Designing a minibinder against an Oscillochloridaceae DUF2442 domain-containing protein

Target, the DUF2442 domain-containing protein: MQLMDIVAVELIEDFRVRLTFSDHTMREVDLWPYIRRGPIFARVRDDTSFFRQIEIRDGTIAWPNGADIDPNVLYYPDLQPAGWEHDRAPAS

Starting binder: GLEYYVKEIENGVRVDVLDPDRELTPLKVTKDGIPSPSFGPALEDLPEELREEVLEIVRRVVREYLQ

Modelled complex:
């Protein structure tokens, strides 16, 4: 597996972004499935102005409160984060 | 053991742990050796066997990259 970095992020609308990866591929991604739960993402999903402060940090997309998403879960569509299905419900 | 991949970053390392079923445990480990998920459940909420393997990998990465 080749580790990717995210080198650019562009806001499109709602929770959709365009990501450019270190191999120069570009993808539109809906971030909602990744930010819909977890306490660190609460402000990201509930405060539009805070969501729009998305930045690139250490090759990840990140927000000022320290929330981040690893590029490899976004780049490789057949990979899932460990425990993803065990904690799928938004309220749990 | 599980496959894992390391990338050095300014304030530590990124570590992606991949199991044979293509589940990814993505982490950042600070220079103090403290791991935190870069998405997904907290480490204490991982299944015990996976959590133990991940923590062993973190200890190895700390020794190899962050001393």
């Amino acid at each position: 597996m080749q580790l990717m970095d995210i080198v650019a992020v562009e806001l499109i609308e709602d929770f959709r972004v365009r990501l450019t990866f270190s191999d120069h591929t570009m993808r539109e991604v809906d971030l909602w499935p990744y930010i819909r739960r977890g306490p660190i993402f609460a402000r990201v999903r509930d405060d539009t102005s805070f969501f729009r402060q998305i930045e690139i940090r250490d090759g990840t997309i990140a927000w000022p409160n320290g929330a981040d998403i690893d590029p490899n879960v976004l780049y490789y569509p057949d990979l899932q984060p460990a425990g993803w299905e065990h904690d799928r419900a938004p309220a749990s | 053991g599980l496959e894992y991949y390391v990338k050095e970053i300014e304030n530590g390392v990124r570590v992606d742990v991949l199991d044979p079923d293509r589940e990814l445990t993505p982490l950042k480990v600070t220079k103090d050796g403290i791991p935190s998920p870069s998405f997904g459940p907290a480490l204490e909420d991982l299944p015990e066997e996976l959590r133990e393997e991940v923590l062993e990998i973190v200890r190895r990465v700390v020794r190899e990259y962050l001393q």

All structures and changes in binding described here were computed, and none was observed in an experiment.

Trial 1 made the binder mutation Phe39Asp, and computed binding went down sharply. From its loop, Phe39 had nestled among the target's Tyr34, Phe41, Ile69, Pro81 and Trp84. The variant could not be placed reliably, probably because a small, charged side chain is a poor substitute for a ring in such a hydrophobic pocket.

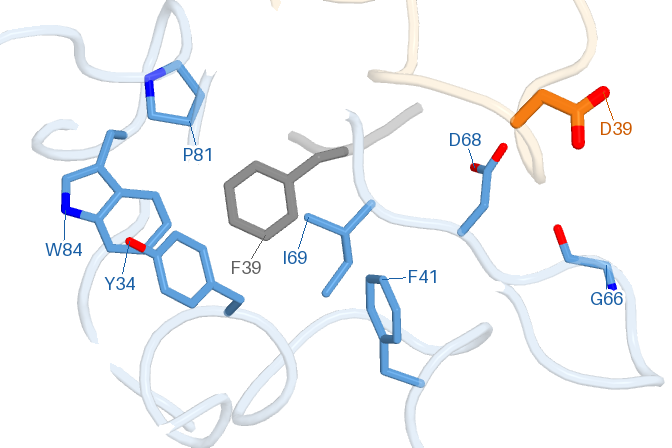
Phe39Asp overlaid on the earlier pose near target Tyr34, Phe41 and Trp84, with the old side chain gray, the new one orange and target residues blue. Dashes in these pictures mark polar contacts in a single prediction; the text counts only contacts that most of the models share.

In trial 2, Glu23Arg was predicted to be tolerated, with no real change, and was not kept. Both side chains lay against the target's Ala82 from the binder's third strand, suggesting that charge mattered little there. Small shifts elsewhere included a hydrogen bond gained by binder Tyr5 and one lost by Lys28.

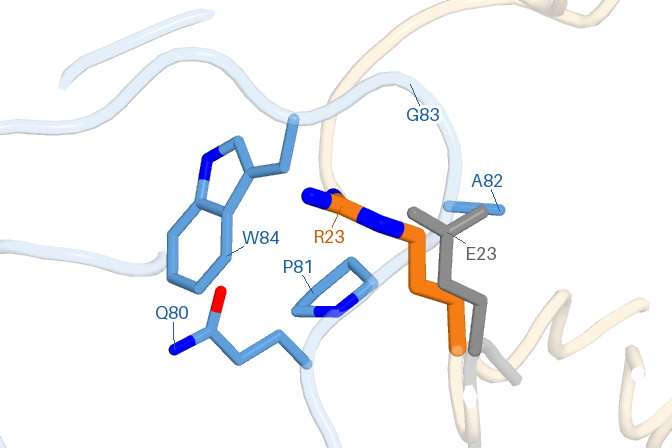
Glu23Arg beside target Pro81, Ala82 and Gly83.

Trial 3, Tyr5Asn+Arg22Ser+Phe39Leu, was far less likely to bind, by the model, and gave no dependable complex. Tyr5 had covered the target's Met1 and Leu3, Arg22 had formed a salt bridge with its Asp78, and Phe39 had occupied the pocket. Each replacement was smaller, and any of them could have contributed.

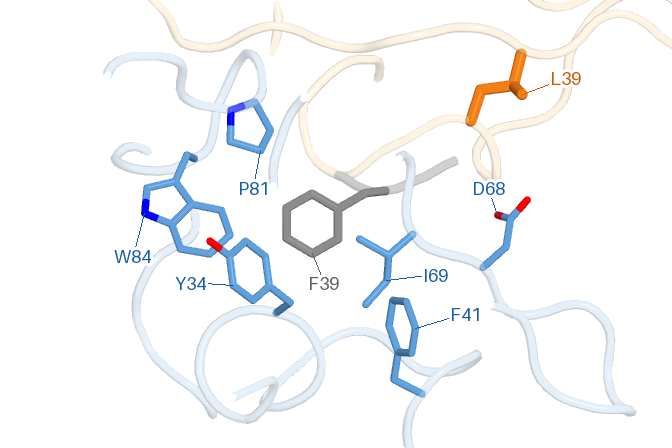
Phe39Leu superimposed on the earlier pose, near target Tyr34, Phe41 and Ile69.

With Ser36Arg in trial 4, computed binding went up, and this variant became the running best. Ser36, in the fourth strand, had made no lasting contact, whereas the long, positive arginine reached the target's Asp68 and formed a salt bridge. Binder Lys28 also gained a hydrogen bond to the backbone of target Arg57 and settled against Thr60. Added positive charge apparently suited this acidic patch.

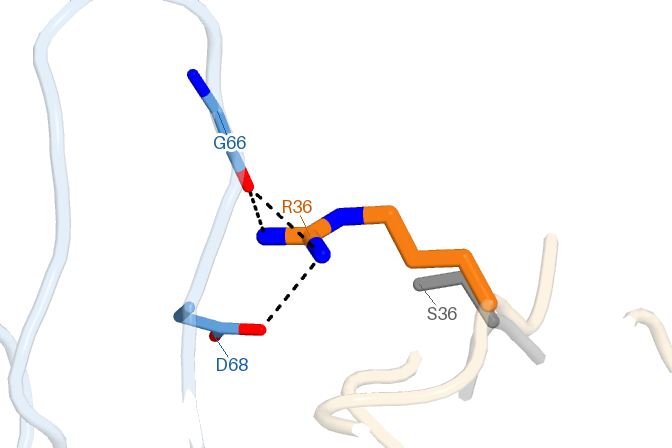
Ser36Arg with target Gly66 and Asp68.

Trial 5 combined Ile9His+Ser38Leu+Pro41Ser and was predicted to be very damaging, leaving the binder's position uncertain. Ile9 had rested against the target's Asp58, while Pro41 only grazed its Ala82 and Gly83. Ser38 had hydrogen-bonded to target Asp68 and paired backbones with Asp70. Leucine has no hydroxyl to offer Asp68, but its share of the loss was not isolated.

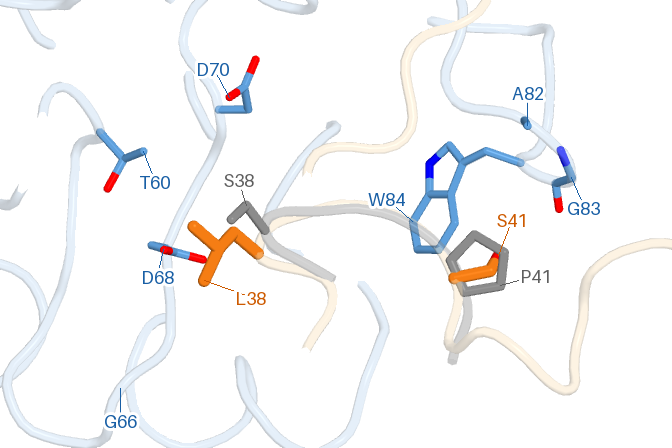
Ser38Leu+Pro41Ser overlaid on the earlier pose, with target Asp68, Asp70 and Ala82.

Trial 6 put Phe39Asp into the design carrying Arg36, and the result was predicted to bind worse. Aspartate touched the target's Ile69 and hydrogen-bonded to its Asp70 backbone, but abandoned the rest of the pocket. Neighboring binder Ser38 lost its backbone pairing with Asp70, and Lys28 lost its recently gained contacts, so the disturbance seemed to spread beyond the pocket.

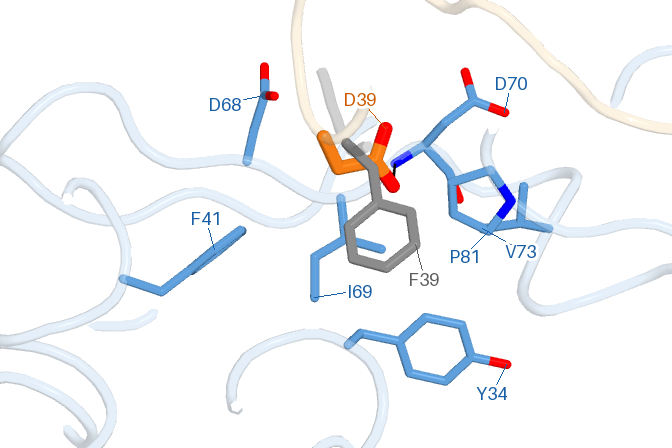
Phe39Asp among target Phe41, Ile69 and Asp70.

Computed binding fell steeply with Glu10Ala+Pro37Val+Ser38Gly in trial 7, and no trustworthy arrangement emerged. Glu10 and Pro37 had merely brushed the target's Asp58 and Asp68, respectively. Losing the Ser38 hydroxyl and the rigidity of proline may have loosened the stretch leading to Phe39, although the mutations could not be judged separately.

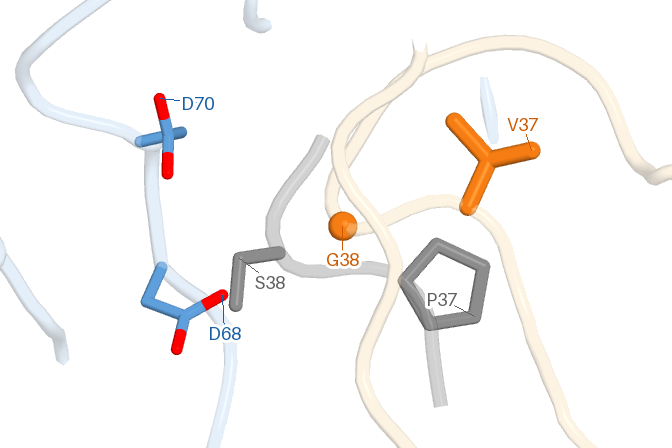
Ser38Gly+Pro37Val near target Asp68 and Asp70.

In trial 8, Arg14Met+Leu24Arg+Pro41Ser made the binder much less likely to bind, by the model, which could not settle on a complex. From the second strand, Arg14 had formed salt bridges with the target's Asp5 and Asp70 and hydrogen bonds to its Met4 and Asp58 backbone, a network methionine cannot reproduce. Leu24 had lain against target Val73, where a charge may have been unwelcome. Either change offered a plausible cause, and Pro41Ser could not be excluded.

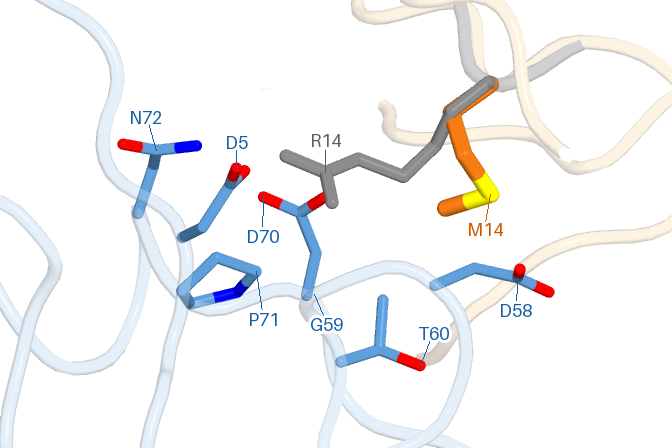
Arg14Met superimposed on the earlier pose, near target Asp5, Asp58 and Asp70.

Pro37Ser, in trial 9, was predicted to be damaging. The proline's faint contact with target Asp68 disappeared, as did the hydrogen bond from binder Lys28 to the target's Arg57 backbone. These small losses did not clearly explain the result; proline may have helped by stiffening the strand between Arg36 and Ser38.

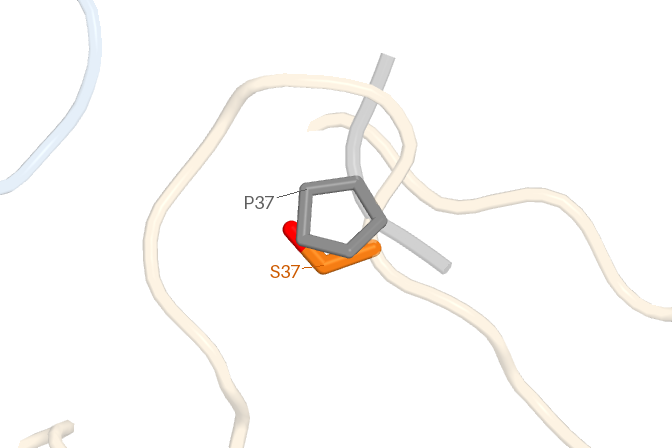
Pro37Ser, with no target residue close enough to be drawn.

Trial 10 introduced Tyr5Leu+Asp16Lys+Leu24Trp, which was predicted to bind far worse and had no reliable placement. Tyr5 and Asp16 had both touched the target's Leu3, with Asp16 also close to the like-charged Asp70. Lysine might have eased that repulsion, but any benefit was hidden. Tryptophan may have been too bulky where Leu24 met target Val73 and paired backbones with Gln80 and Ala82.

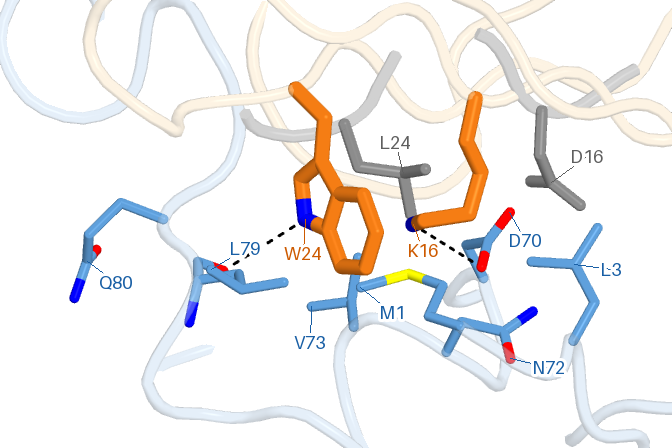
Leu24Trp+Asp16Lys near target Leu3, Asp70 and Val73.

Ile9Pro sent computed binding down sharply in trial 11, and the way the chains met became uncertain. Ile9 had only leaned against the target's Asp58, which seemed too little to account for the drop. Proline restricts the backbone and lacks an amide hydrogen, so it may have distorted the loop between the binder's first two strands.

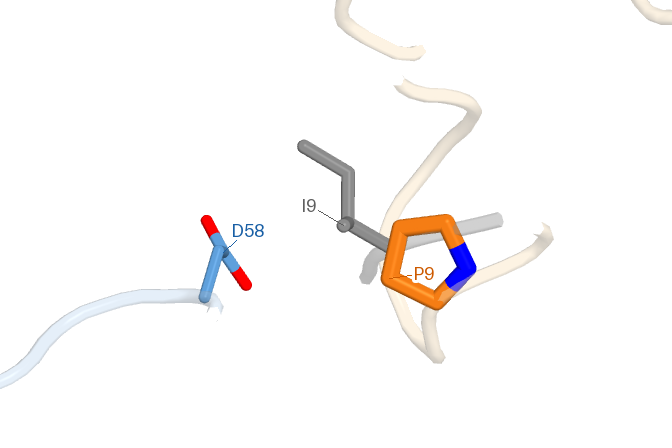
Ile9Pro overlaid on the earlier pose beside target Asp58.

Trial 12 tested Phe39Ser, which was less likely to bind, by the model. Serine touched the target's Ile69 and made hydrogen bonds to the backbone of Asp68 and Asp70, but reached none of the pocket's rings. Since serine is neutral, the result suggested that lost hydrophobic bulk was costly even without an added charge.

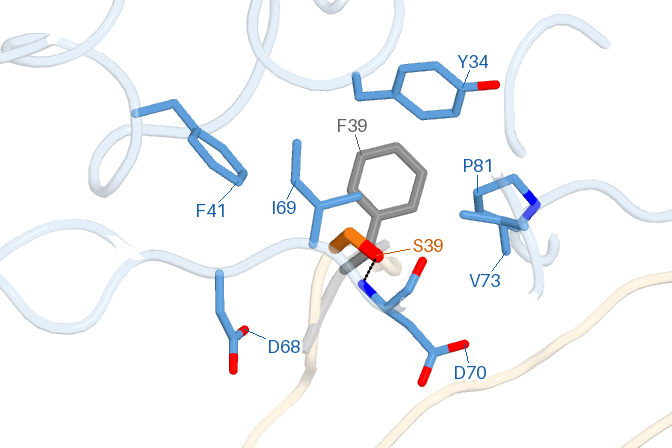
Phe39Ser among target Tyr34, Phe41 and Ile69.

In trial 13, Tyr5Trp+Asp16Val+Glu23Arg was predicted to be advantageous, and all three mutations joined Arg36 in the running best. Trp5, in the first strand, kept the contact with target Leu3, lay against Met1 and hydrogen-bonded to its backbone. Val16 met both residues with a nonpolar side chain and removed the negative charge near target Asp70. Binder Leu24 also reached Met1, while Arg23 stayed against Ala82. As Glu23Arg alone had made little difference earlier, better coverage of the target's hydrophobic N-terminus and reduced repulsion were the likelier causes, though neither was isolated.

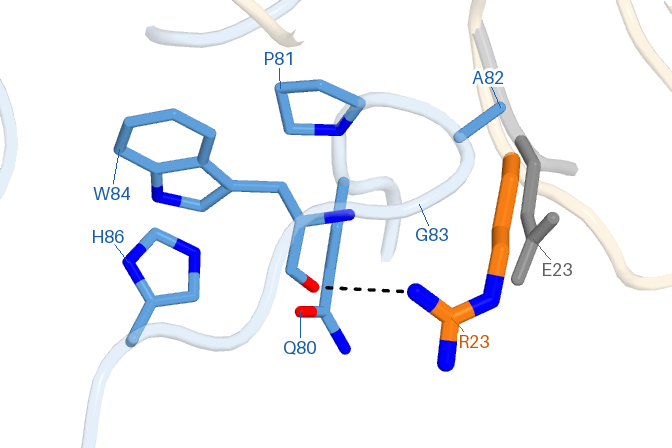
Glu23Arg alongside target Gln80, Ala82 and Trp84.

Trial 14 applied Phe39Asp to this new running best, and computed binding went down. The phenylalanine's contacts had by now extended to target Val73, but aspartate kept only Ile69 and added backbone pairing with Asp68. Binder Ser38 lost its pairing with target Asp70, and Pro41 came away from Ala82 and Gly83.

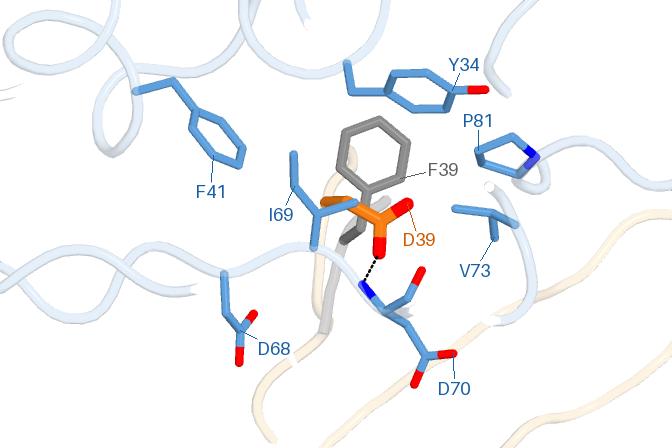
Phe39Asp near target Asp68, Ile69 and Val73.

The Thr25Leu variant of trial 15 was predicted to bind better and became the running best. Threonine, in the third strand, had scarcely reached the target's Ala82, while the longer leucine sat against it. That nonpolar contact apparently outweighed the loss of binder Arg22's salt bridge with target Asp78 and of Pro41's contact with Gly83.

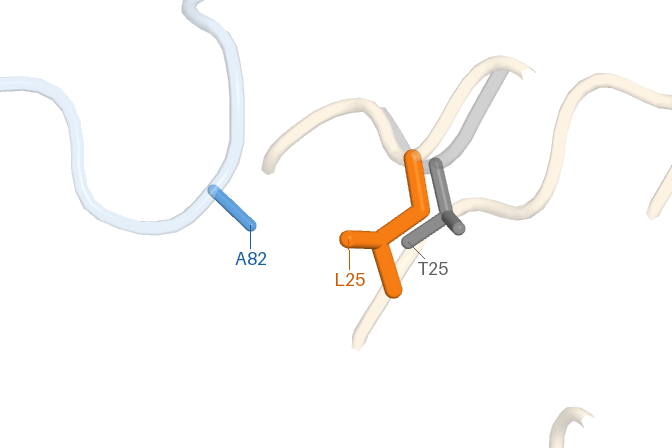
Thr25Leu next to target Ala82.

In trial 16, Phe39Asp on the design carrying Leu25 was predicted to be severely damaging. Aspartate still met the target's Phe41 and Ile69 but lost Tyr34, Val73, Pro81 and Trp84, and binder Ser38 detached from target Asp70. Gains elsewhere had apparently not made the aromatic anchor dispensable.

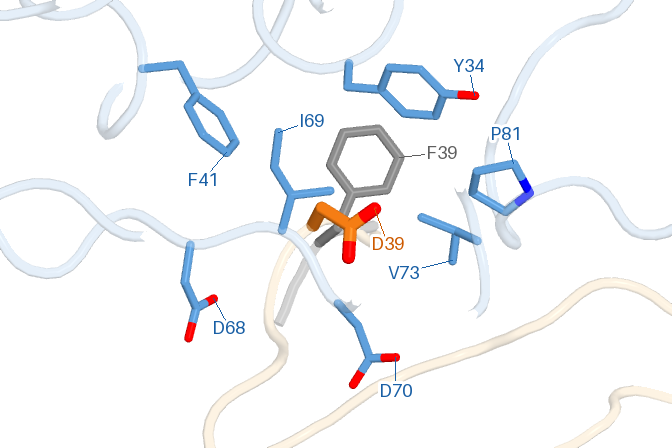
Phe39Asp with target Phe41, Ile69 and Pro81.

Trial 17, Phe39Arg, was predicted to bind worse. The long side chain retained contact with the target's Tyr34, Phe41, Ile69 and Trp84 and hydrogen-bonded to the Tyr34 backbone, but missed Val73 and Pro81. Reach alone seemed insufficient, perhaps because a flexible, charged group fits this pocket less well than a nonpolar ring.

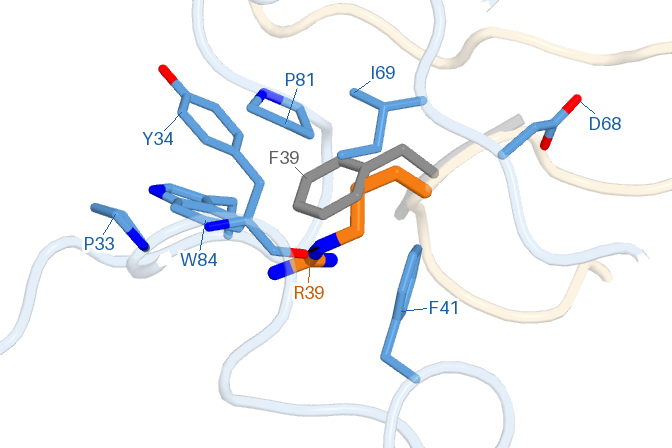
Phe39Arg among target Tyr34, Phe41, Ile69 and Trp84.

The best design overall came from trial 15. It carried Tyr5Trp+Asp16Val+Glu23Arg+Thr25Leu+Ser36Arg and was predicted to bind far better than the starting binder, with a confidently modelled interface.

Final binder: GLEYWVKEIENGVRVVVLDPDRRLLPLKVTKDGIPRPSFGPALEDLPEELREEVLEIVRRVVREYLQ

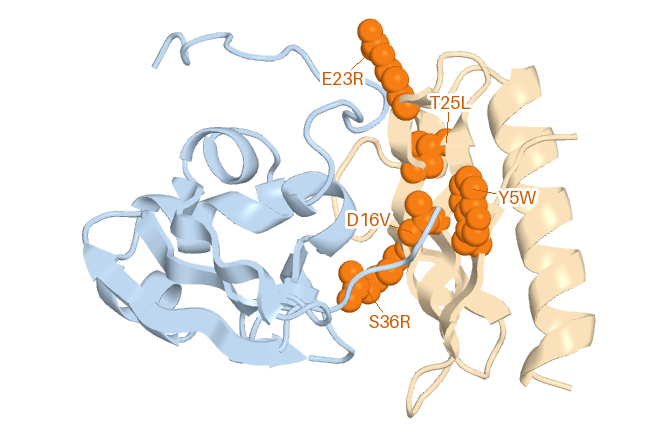
The final complex, with the target pale blue, the binder pale orange and side chains that differ from the start as orange spheres.

The predictions favored phenylalanine at binder position 39, filling the target pocket of Tyr34, Phe41, Ile69, Val73, Pro81 and Trp84. They favored positive side chains facing the target's acidic residues: Arg36 at Asp68 was supported by a single mutation, while Arg14 at Asp5 and Asp70, and Lys28 at Asp58 and Asp68, were supported mainly by their contacts. Binder Leu25 suited target Ala82, and Trp5 and Val16 were favored as part of a combination covering target Met1 and Leu3. Ser38 and Leu24 supplied backbone pairing, and every combination that replaced either fared badly. Position 23 accepted either charge. The predictions argued against small polar or charged residues at binder position 39, proline at position 9, and replacing Pro37 with serine.